Substitutions in a minibinder against a tRNA-binding protein from a SAR116 cluster bacterium

The surface covered by the binder lay on a tRNA-binding protein from a SAR116 cluster bacterium, whose sequence here may represent only one domain. It combined strand residues, a short helical stretch and an acidic loop near the C-terminus. Nothing was measured: the structures were computed, and each effect reported here rests on how a structure prediction model rated the interface.

Target sequence: MLSSNNEEISINDFSKLNLVLGTILEASKNVKAKKPAYILKIDFGTKVGLKYTSAQITNYPLKELIGRQVVAVCNLPSKKVAGFTSEVLILGAISGKNVHLLRPDIELENGTLIG

Starting binder, 94 residues: GILARIRRSFRERLKIFLGNPEILDEADARRAAERLADGMERQVESVLREQLAEELGEGERERAYEEMRRAFRADIERFIEEFRRVKAEWLRRQ

This is the structural model for those sequences.
């Protein structure tokens, strides 16, 4: 169903997003979350730094997330999720109940801009 | 140059798997290292094709690619030796 939220945006609107490549260093269960979620520690390079987020990506075993590169928006206001402060929003493709994380098909430097 | 930086980055990234509670045994560590190497090999291929193509001929690029692949494999074996040492030390302290 289409609605007014299909409104066109400008390239300047898109350019406001700080989309950055990072590498997951640590992942663990978010035990306080009502829906299954993981807490992630992500390295976005020297400019953006280390960031934490809670993400509903439990279709991945935790060990497969360690060292995995992800794409995130890094300039949203921090948001409290289940008593945890999420600093970034990682991007994924939604397929049913599963989330499939976005990443380049090659390894790149942390902090690489996404455009 | 750039290939040396990629190899250094690979070695630094392997350290993520040392002491990580979700990387439980040597098989897990090797799988993680091999996944990373696959991605780094694709980066090497991209660099050779896109940044060094005017500097290196096709044969030179093929040799550089294979040299980097061999280097990554050697780095994985050194990493596995280090993983074993870290795991053994942890077990002794239990």
């Amino acid at each position: 169903m289409l609605s007014s939220n299909n409104e066109e945006i400008s390239i300047n609107d898109f350019s406001k997003l700080n989309l950055v490549l990072g590498t997951i260093l640590e992942a663990s269960k978010n035990v306080k979350a009502k829906k299954p979620a993981y807490i992630l520690k992500i390295d976005f390079g020297t400019k953006v730094g280390l960031k934490y987020t809670s993400a509903q990506i439990t279709n991945y075993p935790l060990k497969e997330l360690i060292g995995r590169q992800v794409v995130a928006v890094c300039n949203l206001p921090s948001k409290k999720v289940a008593g945890f402060t999420s600093e970034v929003l990682i991007l994924g493709a939604i397929s049913g109940k599963n989330v499939h994380l976005l990443r380049p098909d090659i390894e790149l430097e942390n902090g690489t801009l996404i455009g | 140059g750039i290939l040396a930086r990629i190899r250094r980055s690979f070695r630094e990234r392997l350290k993520i798997f040392l002491g990580n509670p979700e990387i439980l045994d040597e098989a897990d560590a090797r799988r993680a290292a091999e996944r990373l190497a696959d991605g780094m090999e694709r980066q090497v291929e991209s660099v050779l094709r896109e940044q060094l193509a005017e500097e290196l001929g096709e044969g030179e690029r093929e040799r550089a690619y294979e040299e980097m692949r061999r280097a990554f494999r050697a780095d994985i074996e050194r990493f596995i030796e280090e993983f074993r040492r870290v795991k053994a030390e942890w077990l002794r302290r239990q």

In the starting model, the binder's first helix laid R13, I16 and F17 against the target's L25, I66, G67 and Q69, with R13 also reaching the target's E107. The following binder loop and the start of the second helix met the target's L25, L62, K63 and I66. Further along, binder residues L36, G39, M40 and R42 ran beside the target's D105, I106 and E107. Each mutant was made from the running best and compared with it. All substitutions were in the binder.

G39→D, in the second helix, made predicted binding much weaker. The glycine had formed a backbone-to-backbone hydrogen bond with the target's E107, and with aspartate the model could not place the binder reliably. Glycine lets another chain come very close, so an added side chain probably obstructed that approach, while also bringing a negative charge toward a glutamate. The starting design remained the running best.

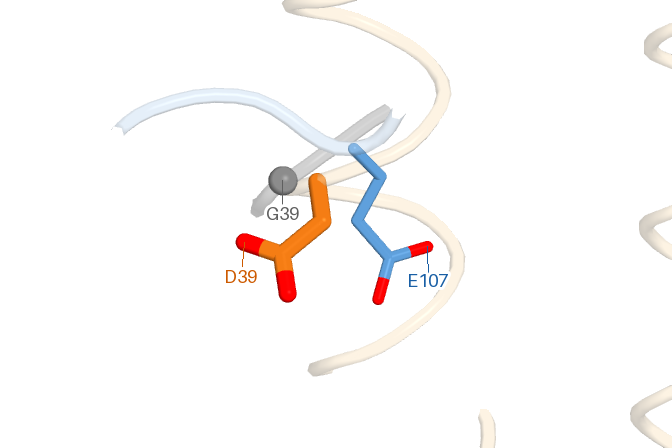
G39→D beside the target's E107, with the old side chain in gray, the new one in orange and target residues in blue. These views use one predicted model apiece and draw its polar contacts as dashes; the discussion ignores those that don't recur across predictions.

The pair E22→L and R31→Y was predicted to be severely damaging. The binder's E22, in the loop, had rested against the target's L62 and K63, while R31 in the second helix had held its positive charge near that same lysine. Removing a like-charge pairing might have seemed helpful, but the mutant also gave up an acid next to the lysine, and no dependable complex emerged. The blame could not be divided between the substitutions, and neither was kept.

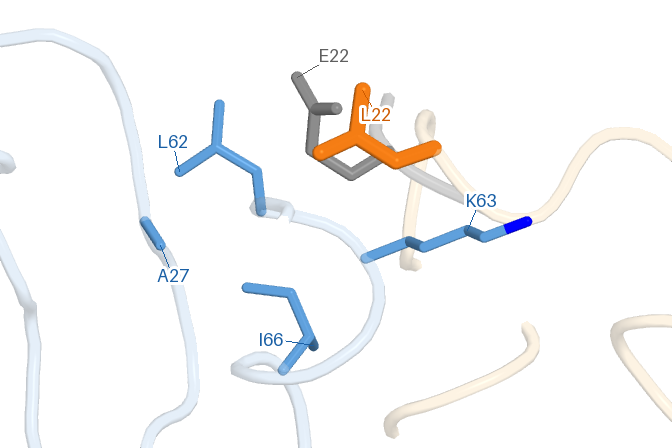
E22→L with the target's A27, L62, K63 and I66.

With F17→Y in the first helix, the binder was predicted to bind more tightly. Tyrosine lay against the target's I66 and G67 just as phenylalanine had, and the binder's I23 now also touched I66. The substitution preserved the flat aromatic face and added a hydroxyl, but no hydrogen bond from that hydroxyl to the target appeared, so the contacts did not clearly account for the gain. This mutant became the running best.

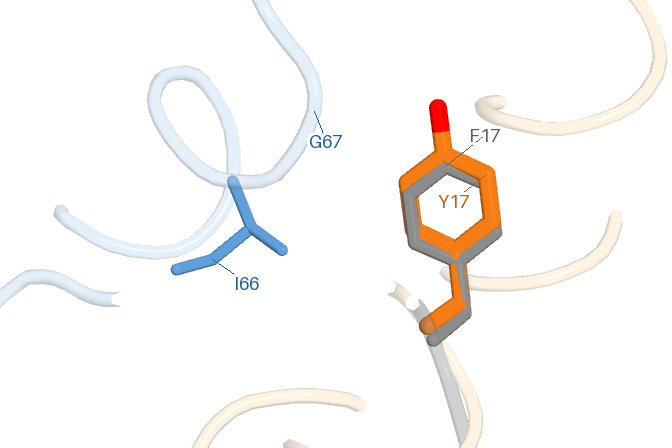
F17→Y with the target's I66 and G67.

I16→L had a strongly negative predicted effect. This first-helix isoleucine had been seated against the target's L25 and G67, whereas the leucine mutant had no well-defined binding position. The two side chains are equal in size and similarly hydrophobic, but they branch at different carbons. That suggested a spot sensitive to shape, where being nonpolar was not enough. I16 was retained.

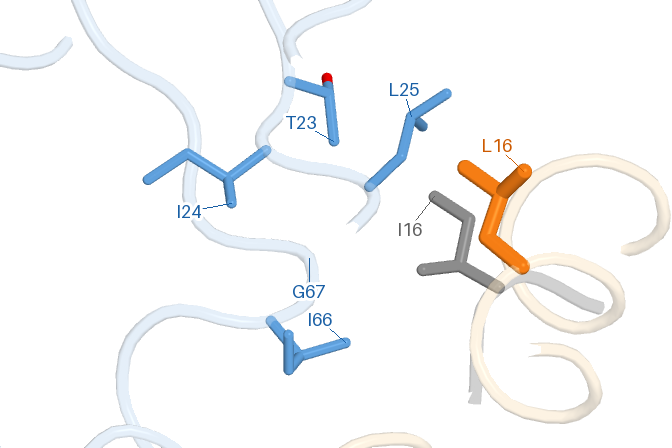
I16→L with the target's T23, I24, L25, I66 and G67.

N20→Y, in the binder's loop, was predicted to be tolerated, with essentially no change in binding. Like the asparagine, the tyrosine hydrogen-bonded to the backbone of the target's L25 and leaned on I66, although the binder's I23 drew away from I66. The position evidently had room for a ring, but the extra bulk brought no benefit, and the running best kept N20.

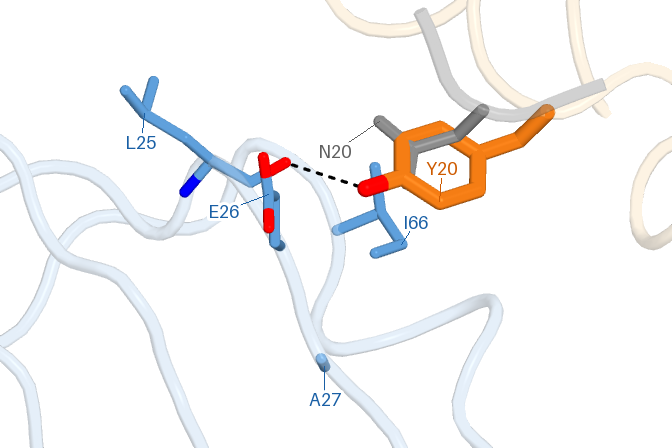
N20→Y with the target's L25, E26, A27 and I66.

Predicted binding fell sharply when R13→H was combined with Y17→L, both in the first helix. The arginine had hydrogen-bonded to the backbone of the target's G67, lain against Q69 and formed a salt bridge with E107, and the tyrosine had covered I66 and G67. The mutant could not be positioned with any certainty. Histidine is shorter than arginine and mostly uncharged, and leucine lacks a flat ring, so either loss could have mattered. Both substitutions were dropped.

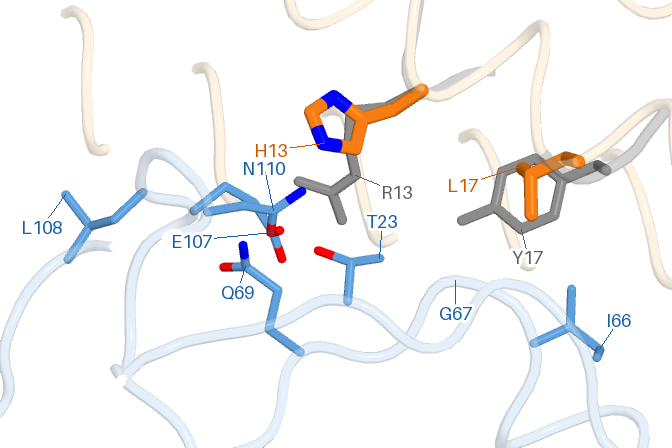
R13→H and Y17→L, laid onto the earlier design's pose, with target residues including I66, G67, Q69 and E107.

The mutant carrying R13→L and I16→Y was predicted to bind far more weakly, and its placement on the target was uncertain. Leucine could supply neither the arginine's hydrogen bond to the target's G67 nor its salt bridge to E107. One helical turn away, tyrosine put a large ring where a compact isoleucine had fitted against the target's L25 and G67. Lost polar contacts and crowding were both plausible causes, and the running best stayed as it was.

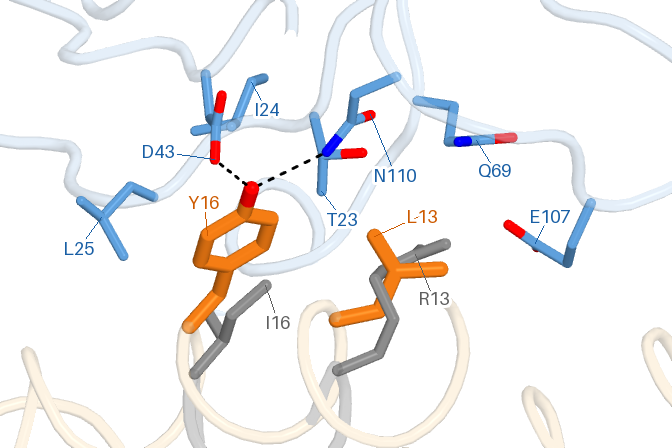
R13→L and I16→Y with target residues including T23, L25, Q69 and E107.

Y17→N was predicted to be highly damaging. Where the tyrosine ring had spread over the target's I66 and G67, asparagine offered only a short polar amide, and the model no longer settled on a credible complex. As a single substitution, this pointed to the ring's broad surface as the useful feature of binder position 17, one that polarity could not replace. Y17 stayed.

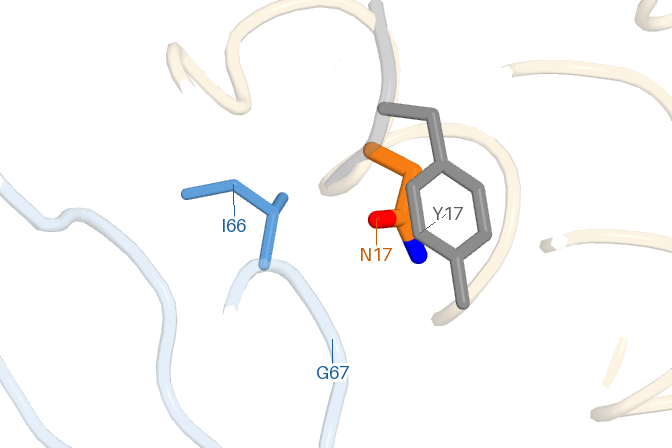
Y17→N, laid onto the earlier design's pose, with the target's I66 and G67.

Together, R13→Y and I16→L had a large negative effect on predicted binding. No reliable arrangement remained in place of the arginine's contacts with the target's G67, Q69 and E107 or the isoleucine's with L25 and G67. Tyrosine has no positive charge to offer a glutamate, but I16→L had already been enough to cause such a drop, so this mutant said little about position 13 itself. It was set aside.

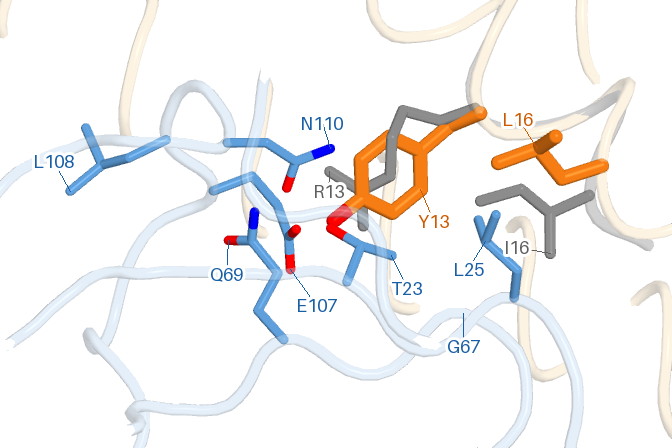
R13→Y and I16→L, laid onto the earlier design's pose, with target residues including L25, G67, Q69 and E107.

L36→G, in the second helix, gave weaker predicted binding. The leucine had pressed against the target's E107, which glycine hardly reached. The first helix was affected too: the binder's R13 moved its hydrogen bond from the backbone of the target's G67 to that of L108, and the binder's I16 lost contact with G67. The leucine may therefore have helped to seat both helices, although glycine also tends to loosen a helix. L36 was kept.

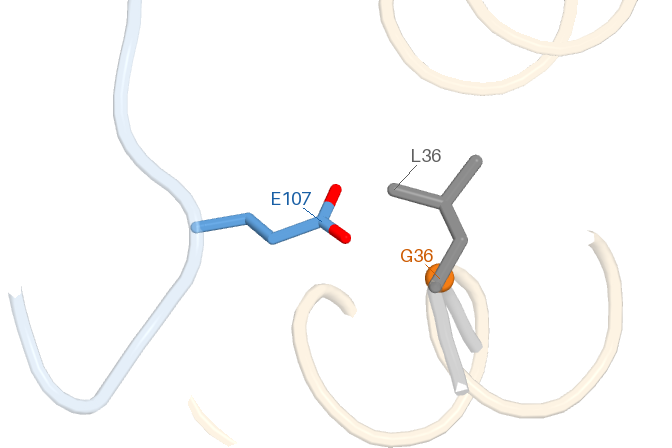
L36→G with the target's E107.

Shortening a loop residue through I23→V was predicted to be advantageous. Isoleucine had touched the target's L62, K63 and I66, while valine kept L62 and K63 and let go of I66. A lost contact did not by itself explain an improvement. Possibly the smaller side chain, still branched next to the backbone, let the loop sit more comfortably on the target's helical stretch. The new running best carried Y17 and V23.

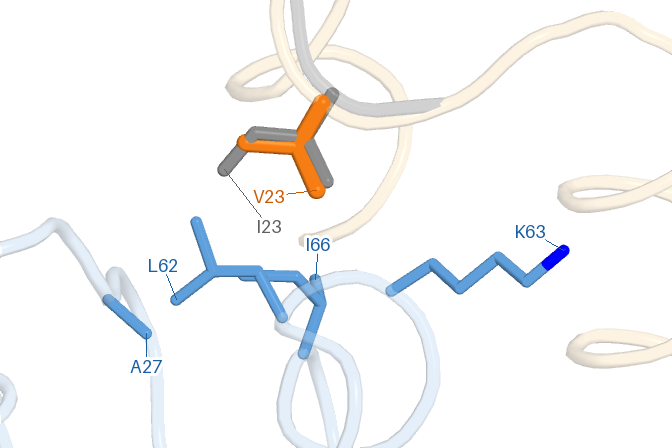
I23→V with the target's A27, L62, K63 and I66.

The neighboring loop substitutions V23→L and L24→I were predicted to make the binder bind more weakly. At position 23, leucine kept the target's L62 but exchanged K63 for I66. At position 24, isoleucine kept the target's K63 but lost the contact with I66 that leucine had made. The loop stayed just as hydrophobic, so its altered shape was the likelier cause, though neither substitution was tested alone. The running best was unchanged.

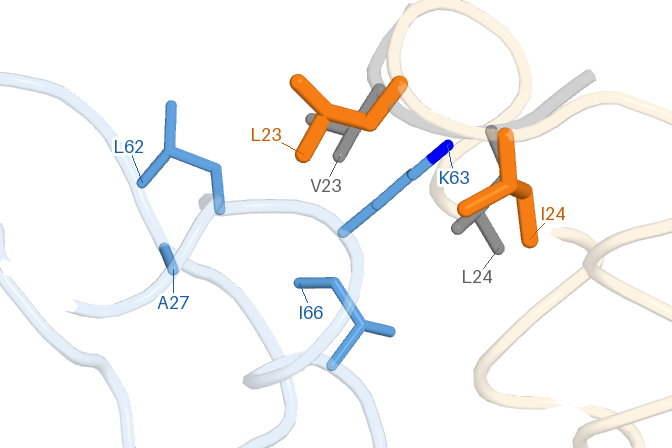
V23→L and L24→I with the target's A27, L62, K63 and I66.

N20→H left predicted binding about where it had been. Histidine preserved the hydrogen bond to the backbone of the target's L25 and the contact with I66, and it also touched the target's E26. Elsewhere, the binder's R5 formed a salt bridge with the target's E109, and the binder's V23 reached I66. These additions yielded no net advantage, a reminder that more contacts need not mean a better interface. The substitution was not carried forward.

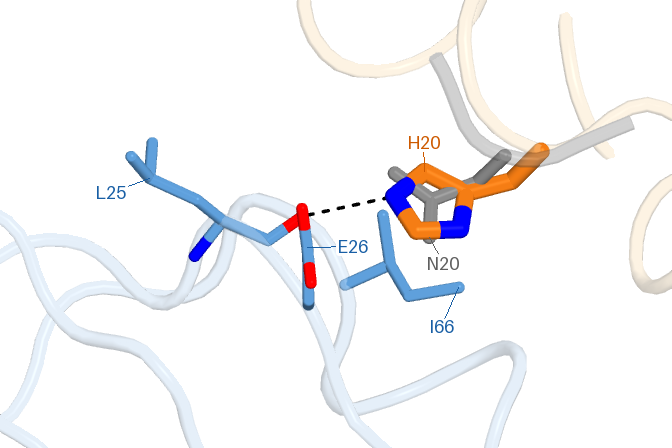
N20→H with the target's L25, E26 and I66.

The predicted effect of R13→H with D28→E was strongly negative. The binder's D28, in the second helix, had lain against the target's K63 and formed a salt bridge with it, while R13 had linked the target's G67, Q69 and E107. The mutant had no trustworthy bound structure. Glutamate kept the charge and changed only the reach, which made the lost arginine the more natural suspect, but the pair did not establish that. Both original residues stayed.

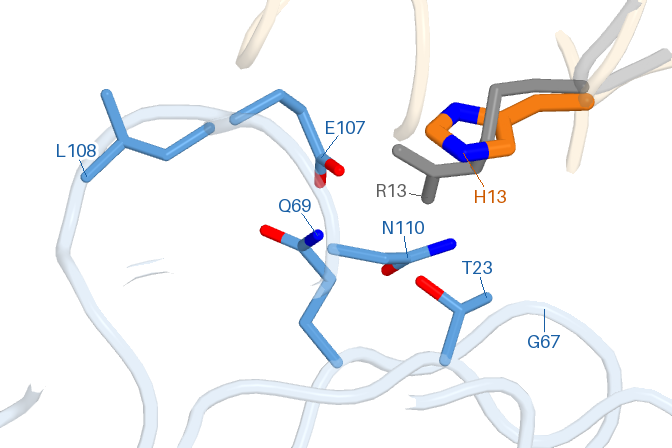
R13→H with target residues including G67, Q69 and E107.

L36→E was predicted to be damaging. It replaced the leucine's packing on the target's E107 with a negative charge close to that same glutamate. The binder's G39 lost its backbone hydrogen bond to E107, M40 came off E107, and R13 came off the target's Q69. Repulsion probably eased the second helix away from the acidic loop, disturbing contacts beyond the substituted residue. The running best kept its leucine.

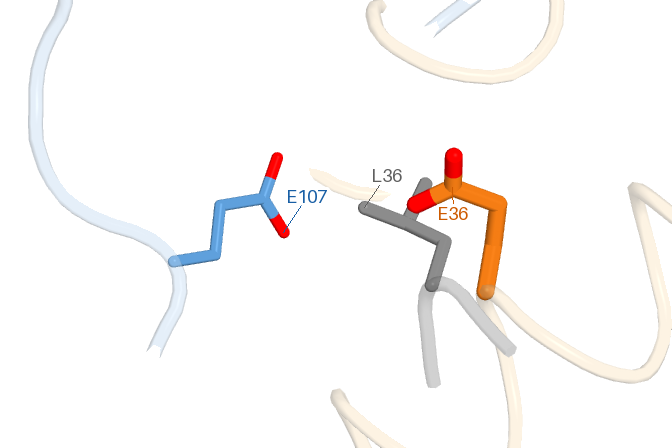
L36→E with the target's E107.

Predicted binding was much weaker after L36→I. Isoleucine still lay against the target's E107, as leucine had, and the binder's Y17 even gained a hydrogen bond to the backbone of the target's I66. The contacts thus did not explain the drop. Branching next to the backbone may have suited this helical position poorly, but that remained a guess. The substitution was rejected.

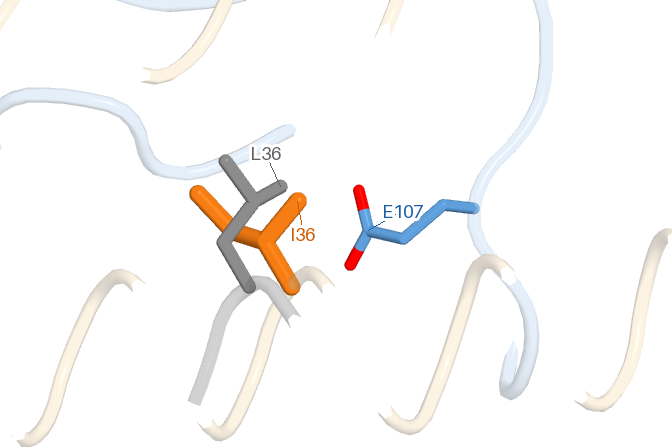
L36→I with the target's E107.

M40→F and Q43→R, made together in the second helix, gave stronger predicted binding. Phenylalanine took over the methionine's packing on the target's E107. The glutamine had only grazed the target's I106 and E107, whereas arginine lay along E109 and formed a salt bridge with it. The binder's S9 also gained a hydrogen bond to E109. A long, positive side chain was a natural match for this acidic loop, but the ring may have contributed as well, so the credit belonged to the pair. Both joined Y17 and V23 in the running best.

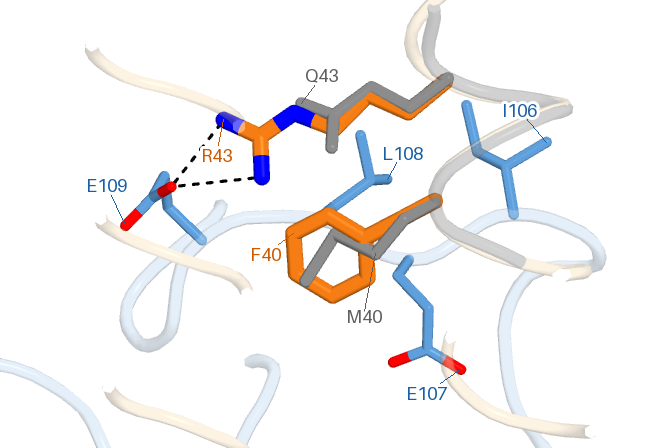
M40→F and Q43→R with the target's I106, E107, L108 and E109.

The N20→R mutant was predicted to bind much more weakly. Arginine still touched the target's I66, but its hydrogen bond went to the backbone of the target's A27 instead of L25, and the binder's S9 lost its bond to E109. Tyrosine and histidine had both kept the L25 bond and been tolerated, which suggested that this particular bond mattered more than side-chain size at binder position 20. N20 remained.

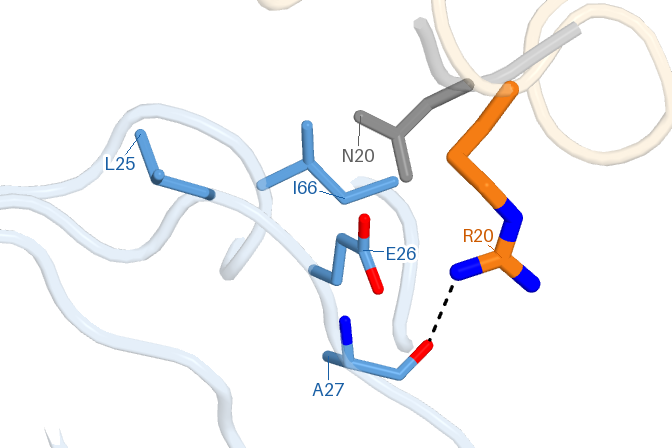
N20→R with the target's L25, E26, A27 and I66.

Y17→I was predicted to be very damaging. The tyrosine had rested on the target's I66, but isoleucine made no lasting contact with the target. The binder also lost the hydrogen bonds from S9 to the target's E109 and from N20 to the L25 backbone, along with the packing of I16 on G67. With the asparagine result, this implied that an aromatic ring at position 17 supported the surrounding interface in a way that a smaller hydrophobic residue could not. The running best kept Y17.

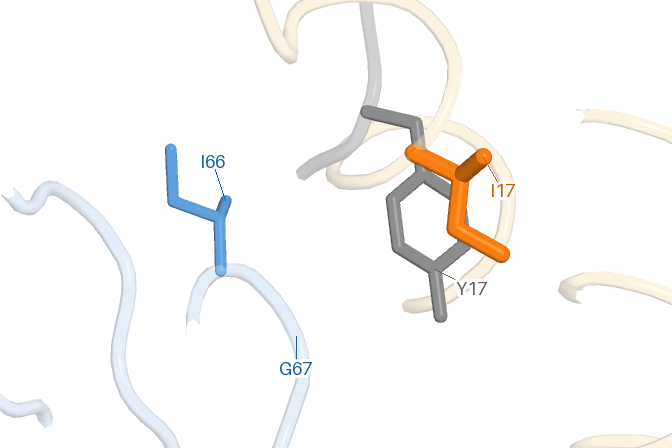
Y17→I with the target's I66 and G67.

The best design overall carried F17→Y, I23→V, M40→F and Q43→R. Its interface was modelled with confidence, and its predicted binding was much stronger than that of the starting design.

Final binder: GILARIRRSFRERLKIYLGNPEVLDEADARRAAERLADGFERRVESVLREQLAEELGEGERERAYEEMRRAFRADIERFIEEFRRVKAEWLRRQ

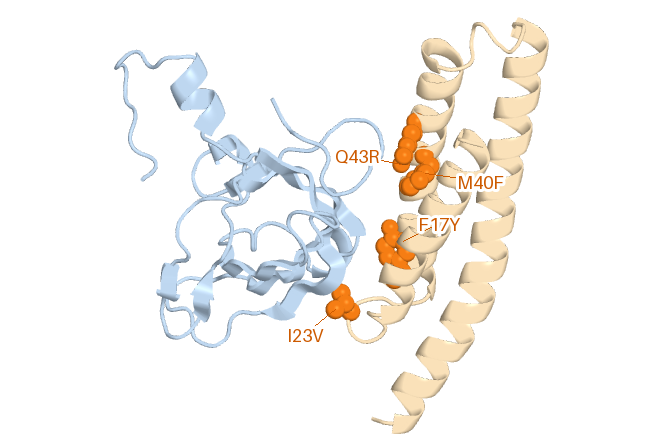
The whole final complex, with the target in pale blue, the binder in pale orange and the side chains that differ from the start as orange spheres.

Over the target's L25, I66 and G67, the predictions favored closely matched shapes: isoleucine at binder position 16, an aromatic ring at 17, preferably tyrosine, and a residue at 20 able to hydrogen-bond to the L25 backbone, as asparagine, histidine and tyrosine did. Against the target's L62 and K63, they favored a small valine at binder position 23, with L24 and the salt-bridging D28 left in place. Arginine at binder position 13 connected the target's G67 and Q69 to E107, and every mutant lacking it fared much worse, though each also carried a second substitution.

Along the target's acidic loop, the predictions favored leucine at binder position 36, glycine at 39 for close backbone contact with E107, and the combination of phenylalanine at 40 with an arginine at 43 that reached E109. They argued against acidic side chains facing E107, smaller nonaromatic residues at 17 and arginine at 20. They also warned against treating leucine and isoleucine as interchangeable, since that swap alone greatly weakened predicted binding at both 16 and 36.